Biochemist: The target is NPC intracellular cholesterol transporter 2 from Gekko japonicus: MWALKLTLLLAVGCAVMADPVKFLDCGSKDGNINEVNVSPCPSEPCVLQKGQSYTVNVTFSSKINSQGSKAKVYGELLHVPIAFPLDQPDGCKCGIQCPIETGHSYTYLNKLPVKTEYPSLKLVVRWELLDDQDQMLFCWRIPVQITG

The starting minibinder is: GEYHMSDLKQVKASDDYKERFLKKELGLELSEVSEIDFYKRKLDGNTVVFVQYDPKGEDPGEVAFNLDPKEEFPGIVNPKDEEKKALLKELLQ

Computed backbone of the complex, before any changes:
Amino acid sequence: MWALKLTLLLAVGCAVMADPVKFLDCGSKDGNINEVNVSPCPSEPCVLQKGQSYTVNVTFSSKINSQGSKAKVYGELLHVPIAFPLDQPDGCKCGIQCPIETGHSYTYLNKLPVKTEYPSLKLVVRWELLDDQDQMLFCWRIPVQITG
Amino acid sequence: GEYHMSDLKQVKASDDYKERFLKKELGLELSEVSEIDFYKRKLDGNTVVFVQYDPKGEDPGEVAFNLDPKEEFPGIVNPKDEEKKALLKELLQ
């Protein structure tokens, strides 16, 4: 009985850990992506509910020095990029201690707001973080489904 | 120009319309698809219909059509057949 309870506690603890999402790199010229995490996303493709915000956590390393960083997010539909506005586009206010230094690793933390006026559909989310030269420290794409 | 998510509008379609569209445009029966959805938006003055469909046991599909083409867009079909045009225009009624 106690051994079964201990096993259940360990199993519950493991089930709470978030798994990284599968992504396609879309031209991270000035950096290397380690992991992309989107929460909540209990199964892929991530289902995004209208009116909710989703936590995005990207671990990466930089190949360059940069004083600043700027994020842009798009929804892609048949290769047509559609702006997906962020409340905070400044990556230096999203957990990155700027200036960004070559060879160092960073954690980018932001939220993706899903507005109630968005249609319910499947699309690809493209997330770019740009350095001072407007080159990509990271670029990744994931499929999602907006519902509600 | 800059295109926003809020400019994309979902369009309702009857099961009869979905069946005719699937057969005519995709060569599919309604029973072979778990879901098909239609959307519209403007692209530089052109009205474009986007279609997303889920074939059973296969990856999702997408196609798009420019209803009254004033120009060509990569990956968006300018329908030439008058029956195709009429079918797409019916959707927007």
């Amino acid at each position: 009985m106690w051994a079964l309870k201990l096993t259940l506690l360990l199993a519950v603890g493991c089930a709470v850990m978030a798994d990284p999402v599968k992504f396609l790199d879309c031209g991270s010229k000035d950096g290397n992506i380690n992991e992309v995490n989107v929460s909540p996303c209990p199964s892929e493709p991530c289902v995004l509910q209208k009116g909710q915000s989703y936590t995005v956590n990207v671990t990466f390393s930089s190949k360059i020095n940069s004083q600043g960083s700027k994020a842009k997010v798009y929804g892609e539909l048949l290769h047509v990029p559609i702006a997906f506005p962020l409340d905070q586009p400044d990556g230096c206010k999203c957990g990155i201690q700027c200036p960004i230094e070559t060879g160092h690793s960073y954690t980018y933390l932001n939220k993706l707001p899903v507005k109630t006026e968005y249609p319910s559909l499947k699309l690809v989310v493209r997330w770019e973080l740009l350095d001072d030269q407007d080159q990509m420290l990271f670029c990744w794409r994931i499929p999602v489904q907006i519902t509600g | 120009g800059e295109y926003h998510m809020s400019d994309l509008k979902q369009v309702k379609a009857s099961d009869d319309y979905k069946e005719r569209f699937l057969k005519k445009e995709l060569g599919l029966e309604l029973s072979e698809v778990s879901e098909i959805d239609f959307y519209k938006r403007k692209l530089d003055g052109n009205t474009v219909v986007f279609v997303q469909y889920d074939p059973k046991g296969e990856d999702p599909g997408e196609v798009a059509f420019n209803l009254d083409p004033k120009e060509e867009f990569p990956g968006i079909v300018n329908p030439k057949d008058e029956e195709k045009k009429a079918l797409l225009k019916e959707l927007l009624q």

Structural biologist: All structures and outcomes here come from comparing computed predictions, not from measurements.

Biochemist: What do P69G and P79V do to affinity for the target?

Structural biologist: They raise the predicted affinity, so this mutant becomes the reference that we build on and compare against. Neither binder loop position has a lasting target contact, before or after. Replacing prolines may let the loops relax, but the contacts don't explain the gain.

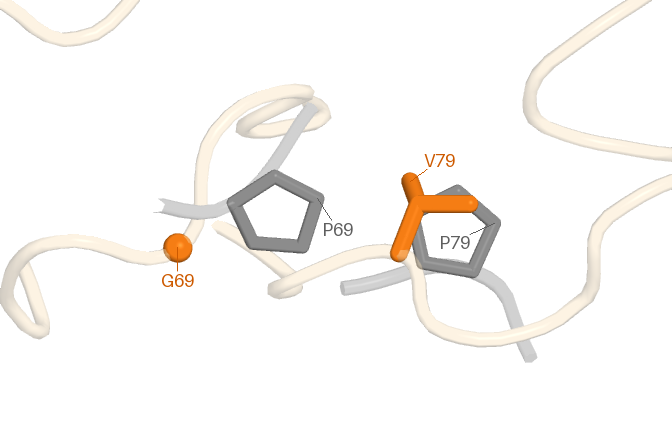
P69G and P79V, with old side chains gray and new ones orange; target residues, blue in other close-ups, are too distant to draw. The close-ups each come from a single predicted structure, whose polar contacts are dashed; the text goes by what most predictions agree on, which may be fewer bonds.

Biochemist: Suppose L8M and F50K are present. Is the binder better or poorer?

Structural biologist: Far poorer in the prediction, so the reference stays. In the reference, the binder's loop residue Leu8 rests against target Leu77 and Pro119, and its second-strand Phe50 against Leu77 and Leu78. The mutant cannot be placed reliably on the target. Burying lysine's charge among leucines is a plausible cause, though either mutation could contribute.

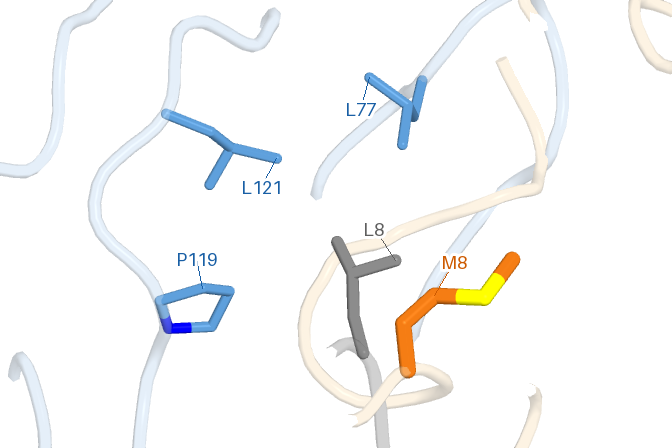
L8M, with the mutant laid onto the reference pose, beside target Leu77, Pro119 and Leu121.

Biochemist: Are H4N and I76V good or bad news for binding?

Structural biologist: Bad news for predicted binding, and the pair is dropped. Both sit in binder loops. Asn4 grazes target Ile82 and Ala83 as histidine does, and also Pro85, while position 76 still only brushes target Val80. Binder Met5 gains a backbone hydrogen bond with target Ala83, but binder Tyr3 loses its hold on Val80, which may outweigh that gain.

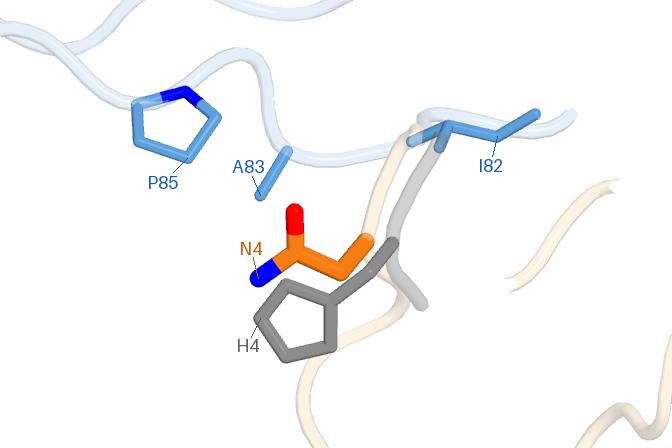
H4N beside target Ile82, Ala83 and Pro85.

Biochemist: Does the mutant with L43I and A64V outperform the reference?

Structural biologist: No, it is predicted to underperform badly and is set aside. In the reference, the binder's first-strand Leu43 leans on target Val80, and its third-strand Ala64 just reaches target Leu78. No dependable pose emerges for the mutant. Both new side chains branch close to the backbone and might crowd their neighbours.

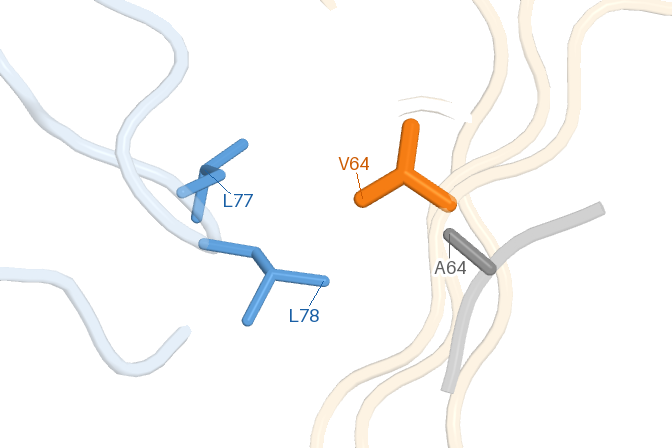
A64V near target Leu77 and Leu78.

Biochemist: How do F50W and P60E affect the bound state?

Structural biologist: The modelled bound state is destabilised, so neither is kept. Binder Trp50 meets target Leu77 and Leu78 just as phenylalanine does, and loop position 60 stays at the fringe of target Lys122. The contacts offer no explanation, though the larger ring may fit less well, or the loop may miss proline's rigidity.

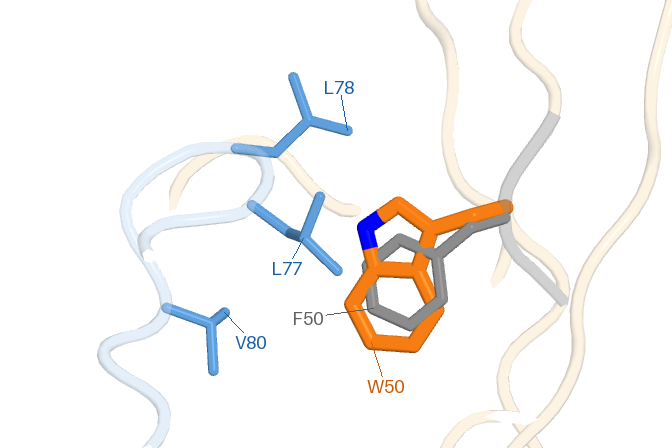
F50W with target Leu77, Leu78 and Val80.

Biochemist: What happens to affinity with L8R and Q52M?

Structural biologist: Predicted affinity falls sharply, and the reference stands. The mutant has no convincing placement on the target. Arginine puts a charge where binder Leu8 meets nonpolar target Leu77 and Pro119. Methionine cannot reproduce the hydrogen bond from the binder's second-strand Gln52 to the backbone of target Lys122. Either change could be responsible.

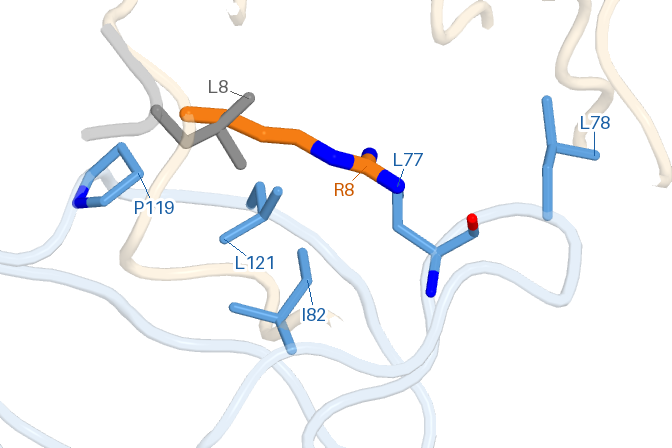
L8R, with the mutant laid onto the reference pose, among target Leu77, Leu78, Ile82, Pro119 and Leu121.

Biochemist: Suppose the binder carries H4N and R41L. Is it better or poorer?

Structural biologist: It is predicted to be far better, and becomes the reference. On the binder's first strand, Arg41 only skims target Ile82, whereas Leu41 settles against it, a good match of nonpolar side chains. Binder Asn4 now sits firmly against target Ala83 and Pro85. Elsewhere in the binder, Met5 gains a backbone hydrogen bond with target Ala83, Ser6 hydrogen-bonds to target Glu117, and Phe50 reaches target Val80 as Tyr3 leaves it. Since H4N also appears in a mutant that fares worse, Leu41 may be the important difference, but neither mutation is tested alone.

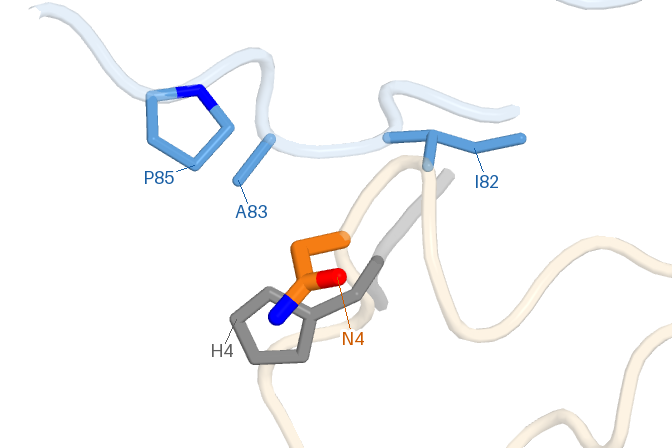
H4N with target Ile82, Ala83 and Pro85.

Biochemist: Are M5F and E62K good or bad news?

Structural biologist: Very bad news for computed binding, so both are discarded. The binder's loop residue Met5 nestles among target Ile82, Phe84, Tyr118 and Leu123. Phenylalanine additionally reaches Pro119, Leu121 and Ile146, but binder Ser6 loses its bond to Glu117 and binder Phe50 comes off Leu78. On the third strand, position 62 still lies against target Leu78 despite its reversed charge. The rigid ring may shift the interface, although the charge could matter too.

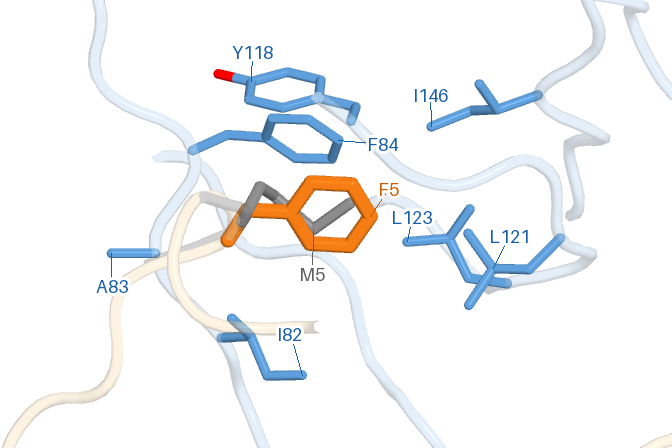
M5F among target Ile82, Phe84, Tyr118, Leu121, Leu123 and Ile146.

Biochemist: Does the mutant with M5A and A64S outperform the reference?

Structural biologist: No, it falls far behind in the prediction and is dropped. Binder Ala5 keeps the backbone bond and still meets target Phe84 and Tyr118, but no longer Ile82 or Leu123, probably leaving the pocket underfilled. Binder Ser64, like alanine, hardly reaches target Leu78. Again the binder's Ser6 loses Glu117 and its Phe50 loses Leu78.

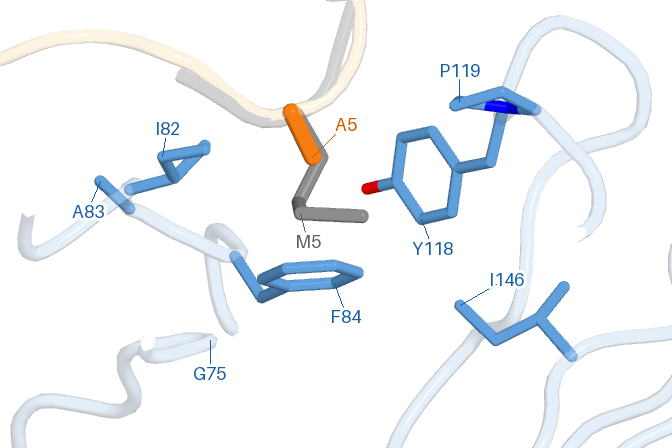
M5A near target Ile82, Ala83, Phe84 and Tyr118.

Biochemist: How would you characterise the impact of F73Y and I76V on the bound state?

Structural biologist: Its predicted stability is about the same, so the reference stays. Both positions lie in binder loops at the margin: Tyr73 newly brushes target Val80, and Val76 touches it as lightly as isoleucine does. Binder Tyr3 gains contact with target Ile82 and a hydrogen bond to the Pro81 backbone, perhaps offset by binder Phe50 leaving Leu78.

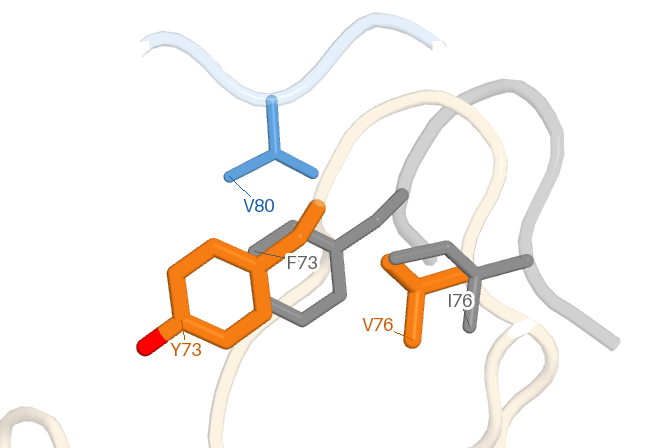
I76V and F73Y near target Val80.

Biochemist: What do L41Y and L43F do to affinity?

Structural biologist: They leave predicted affinity roughly unchanged and aren't adopted. Binder Tyr41 lies against target Ile82 as leucine does, while Phe43 gives up Leu43's contact with target Val80. Binder Tyr3 loses its backbone bond with Ala83. New contacts from binder Ile76 to Val80 and binder Leu8 to Ile82 may compensate.

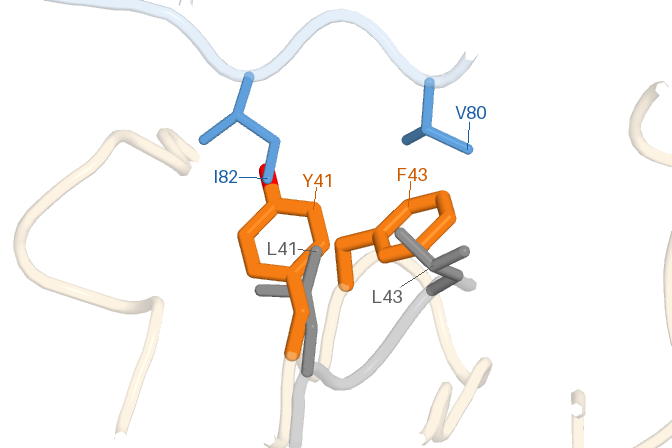
L41Y and L43F with target Val80 and Ile82.

Biochemist: Suppose F50Y and G75Q are present. Is the binder better or poorer?

Structural biologist: Poorer, as modelled, so we keep the reference. Binder Tyr50 retains target Leu77 and Leu78 but loses Val80. In a binder loop, Gly75 only grazes Leu78, whereas glutamine presses against it and target His79, hydrogen-bonding to the histidine. A hydroxyl in this greasy patch may cost more than those additions return.

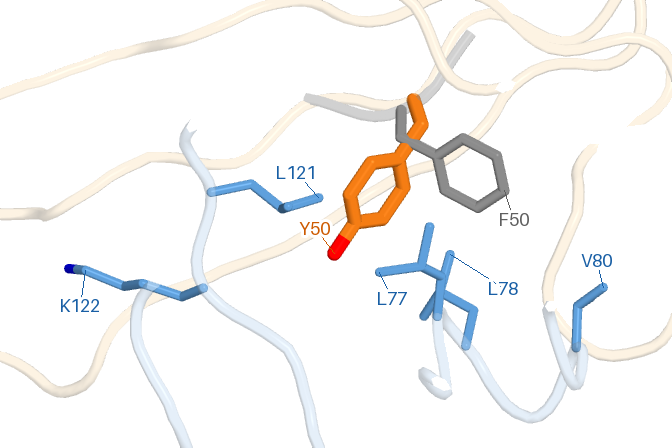
F50Y among target Leu77, Leu78, Val80, Leu121 and Lys122.

Biochemist: What sort of news are M5L and S6F for binding?

Structural biologist: Bad news in the prediction, and neither carries forward. Binder Leu5 keeps most of methionine's contacts but falls short of target Leu123. Next door, Phe6 trades serine's hydrogen bond to target Glu117 for contact with Lys115, Glu117 and Tyr118. The shorter reach, the missing bond or both may account for the decline.

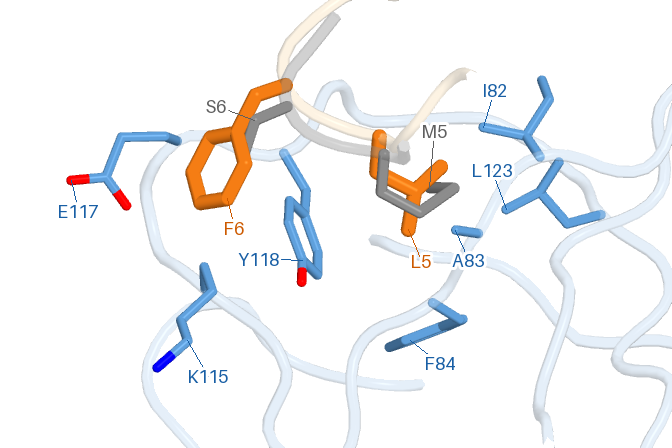
M5L and S6F with target Ile82, Phe84, Lys115, Glu117, Tyr118 and Leu123.

Biochemist: Does the mutant with Y3R and S6D outperform the reference?

Structural biologist: No, predicted performance is on par, so the reference remains. Binder Arg3 keeps the loop's backbone bond with target Ala83, adding contact with Ile82 and a hydrogen bond to the Pro81 backbone. Binder Asp6 replaces serine's hydrogen bond with a negative charge close to target Glu117. Gain and repulsion may cancel.

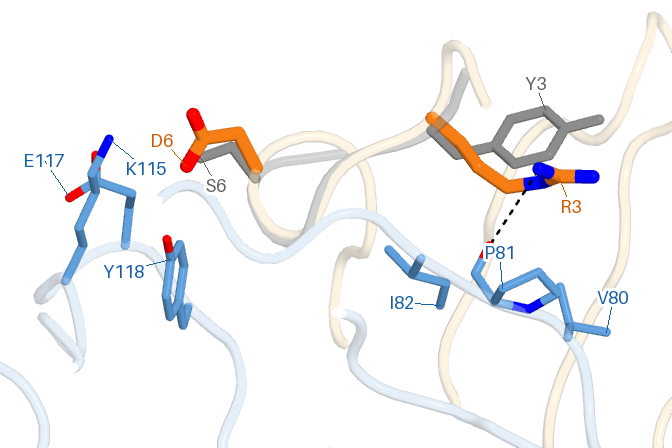
Y3R and S6D near target Pro81, Ile82, Lys115 and Glu117.

Biochemist: How do E62D and G75V affect the bound state?

Structural biologist: Its computed stability is essentially unaltered, and they aren't kept. Binder Asp62, though shorter, still rests on target Leu78. Binder Val75 remains peripheral, skimming Leu78 and now His79, while binder Tyr3 picks up target Ile82. These modest changes seem to be tolerated.

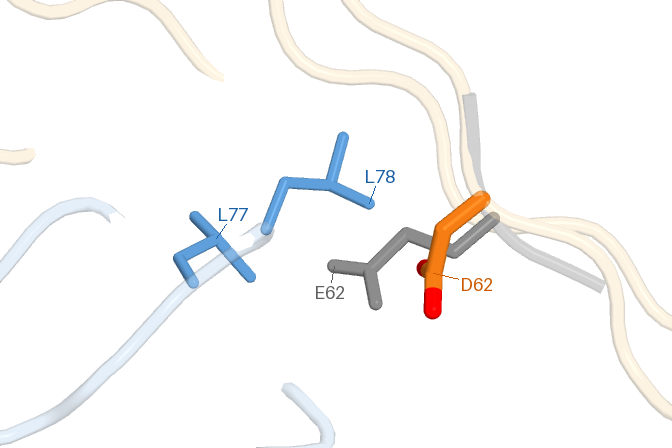
E62D beside target Leu77 and Leu78.

Biochemist: What do M5G and F50Y do to affinity?

Structural biologist: They greatly reduce predicted affinity, and the mutant is rejected. Glycine leaves binder position 5 with no side chain for the pocket, and its backbone bond moves from target Ala83 to Pro81. Binder Tyr50 again lacks the Val80 contact. The binder's Asn4 also loses target Pro85, its Ser6 loses Glu117, and its Tyr39 sits less snugly on Ser120. The drop exceeds that of the other F50Y mutant, suggesting that Met5 anchors this loop.

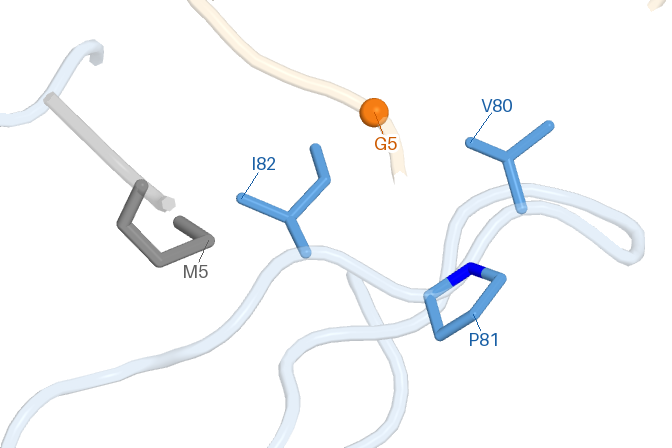
M5G, with the old binder laid onto the new pose, near target Val80, Pro81 and Ile82.

Biochemist: Which design is best overall?

Structural biologist: The one carrying H4N, R41L, P69G and P79V, predicted to bind far better than the start, with a confidently modelled interface: GEYNMSDLKQVKASDDYKERFLKKELGLELSEVSEIDFYKLKLDGNTVVFVQYDPKGEDPGEVAFNLDGKEEFPGIVNVKDEEKKALLKELLQ

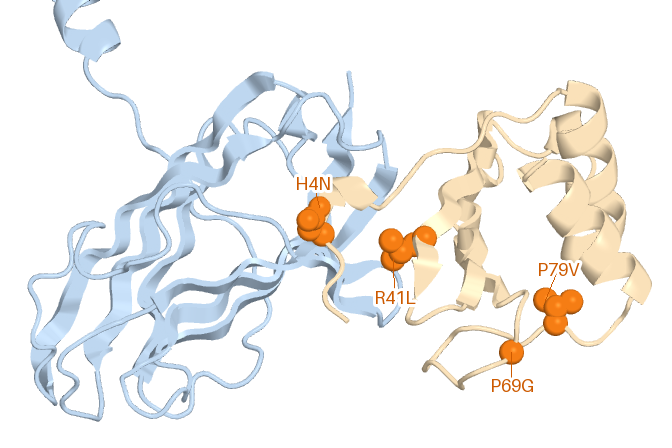
The final complex, with the target pale blue, the binder pale orange and side chains that differ from the start as orange spheres.

Biochemist: What does this target want from a binder?

Structural biologist: The predictions favour well-fitted nonpolar side chains supported by hydrogen bonds, though paired mutations leave individual roles uncertain. Binder Met5 fills the pocket of target Ile82, Phe84, Tyr118 and Leu123. The binder's Leu8, Leu41, Leu43 and Phe50 cover target Leu77, Leu78, Val80, Ile82 and Pro119, with an aromatic pair tolerated at 41 and 43.

Around them, the backbone of binder residues 3 and 5 pairs with target Ala83, Asn4 rests by target Pro85, and Ser6 bonds to target Glu117. Binder Tyr39 and Gln52 bond to the target backbone at Ser120 and Lys122, and binder Asp54 forms a salt bridge with Lys122, although positions 39 and 54 are never varied.

The predictions disfavour mutants that shrink Met5 or swap it for leucine or phenylalanine, put positive charge at 8 or 50, enlarge Phe50, or combine Ile43 with Val64. Extra contacts alone are no guarantee of better predicted binding.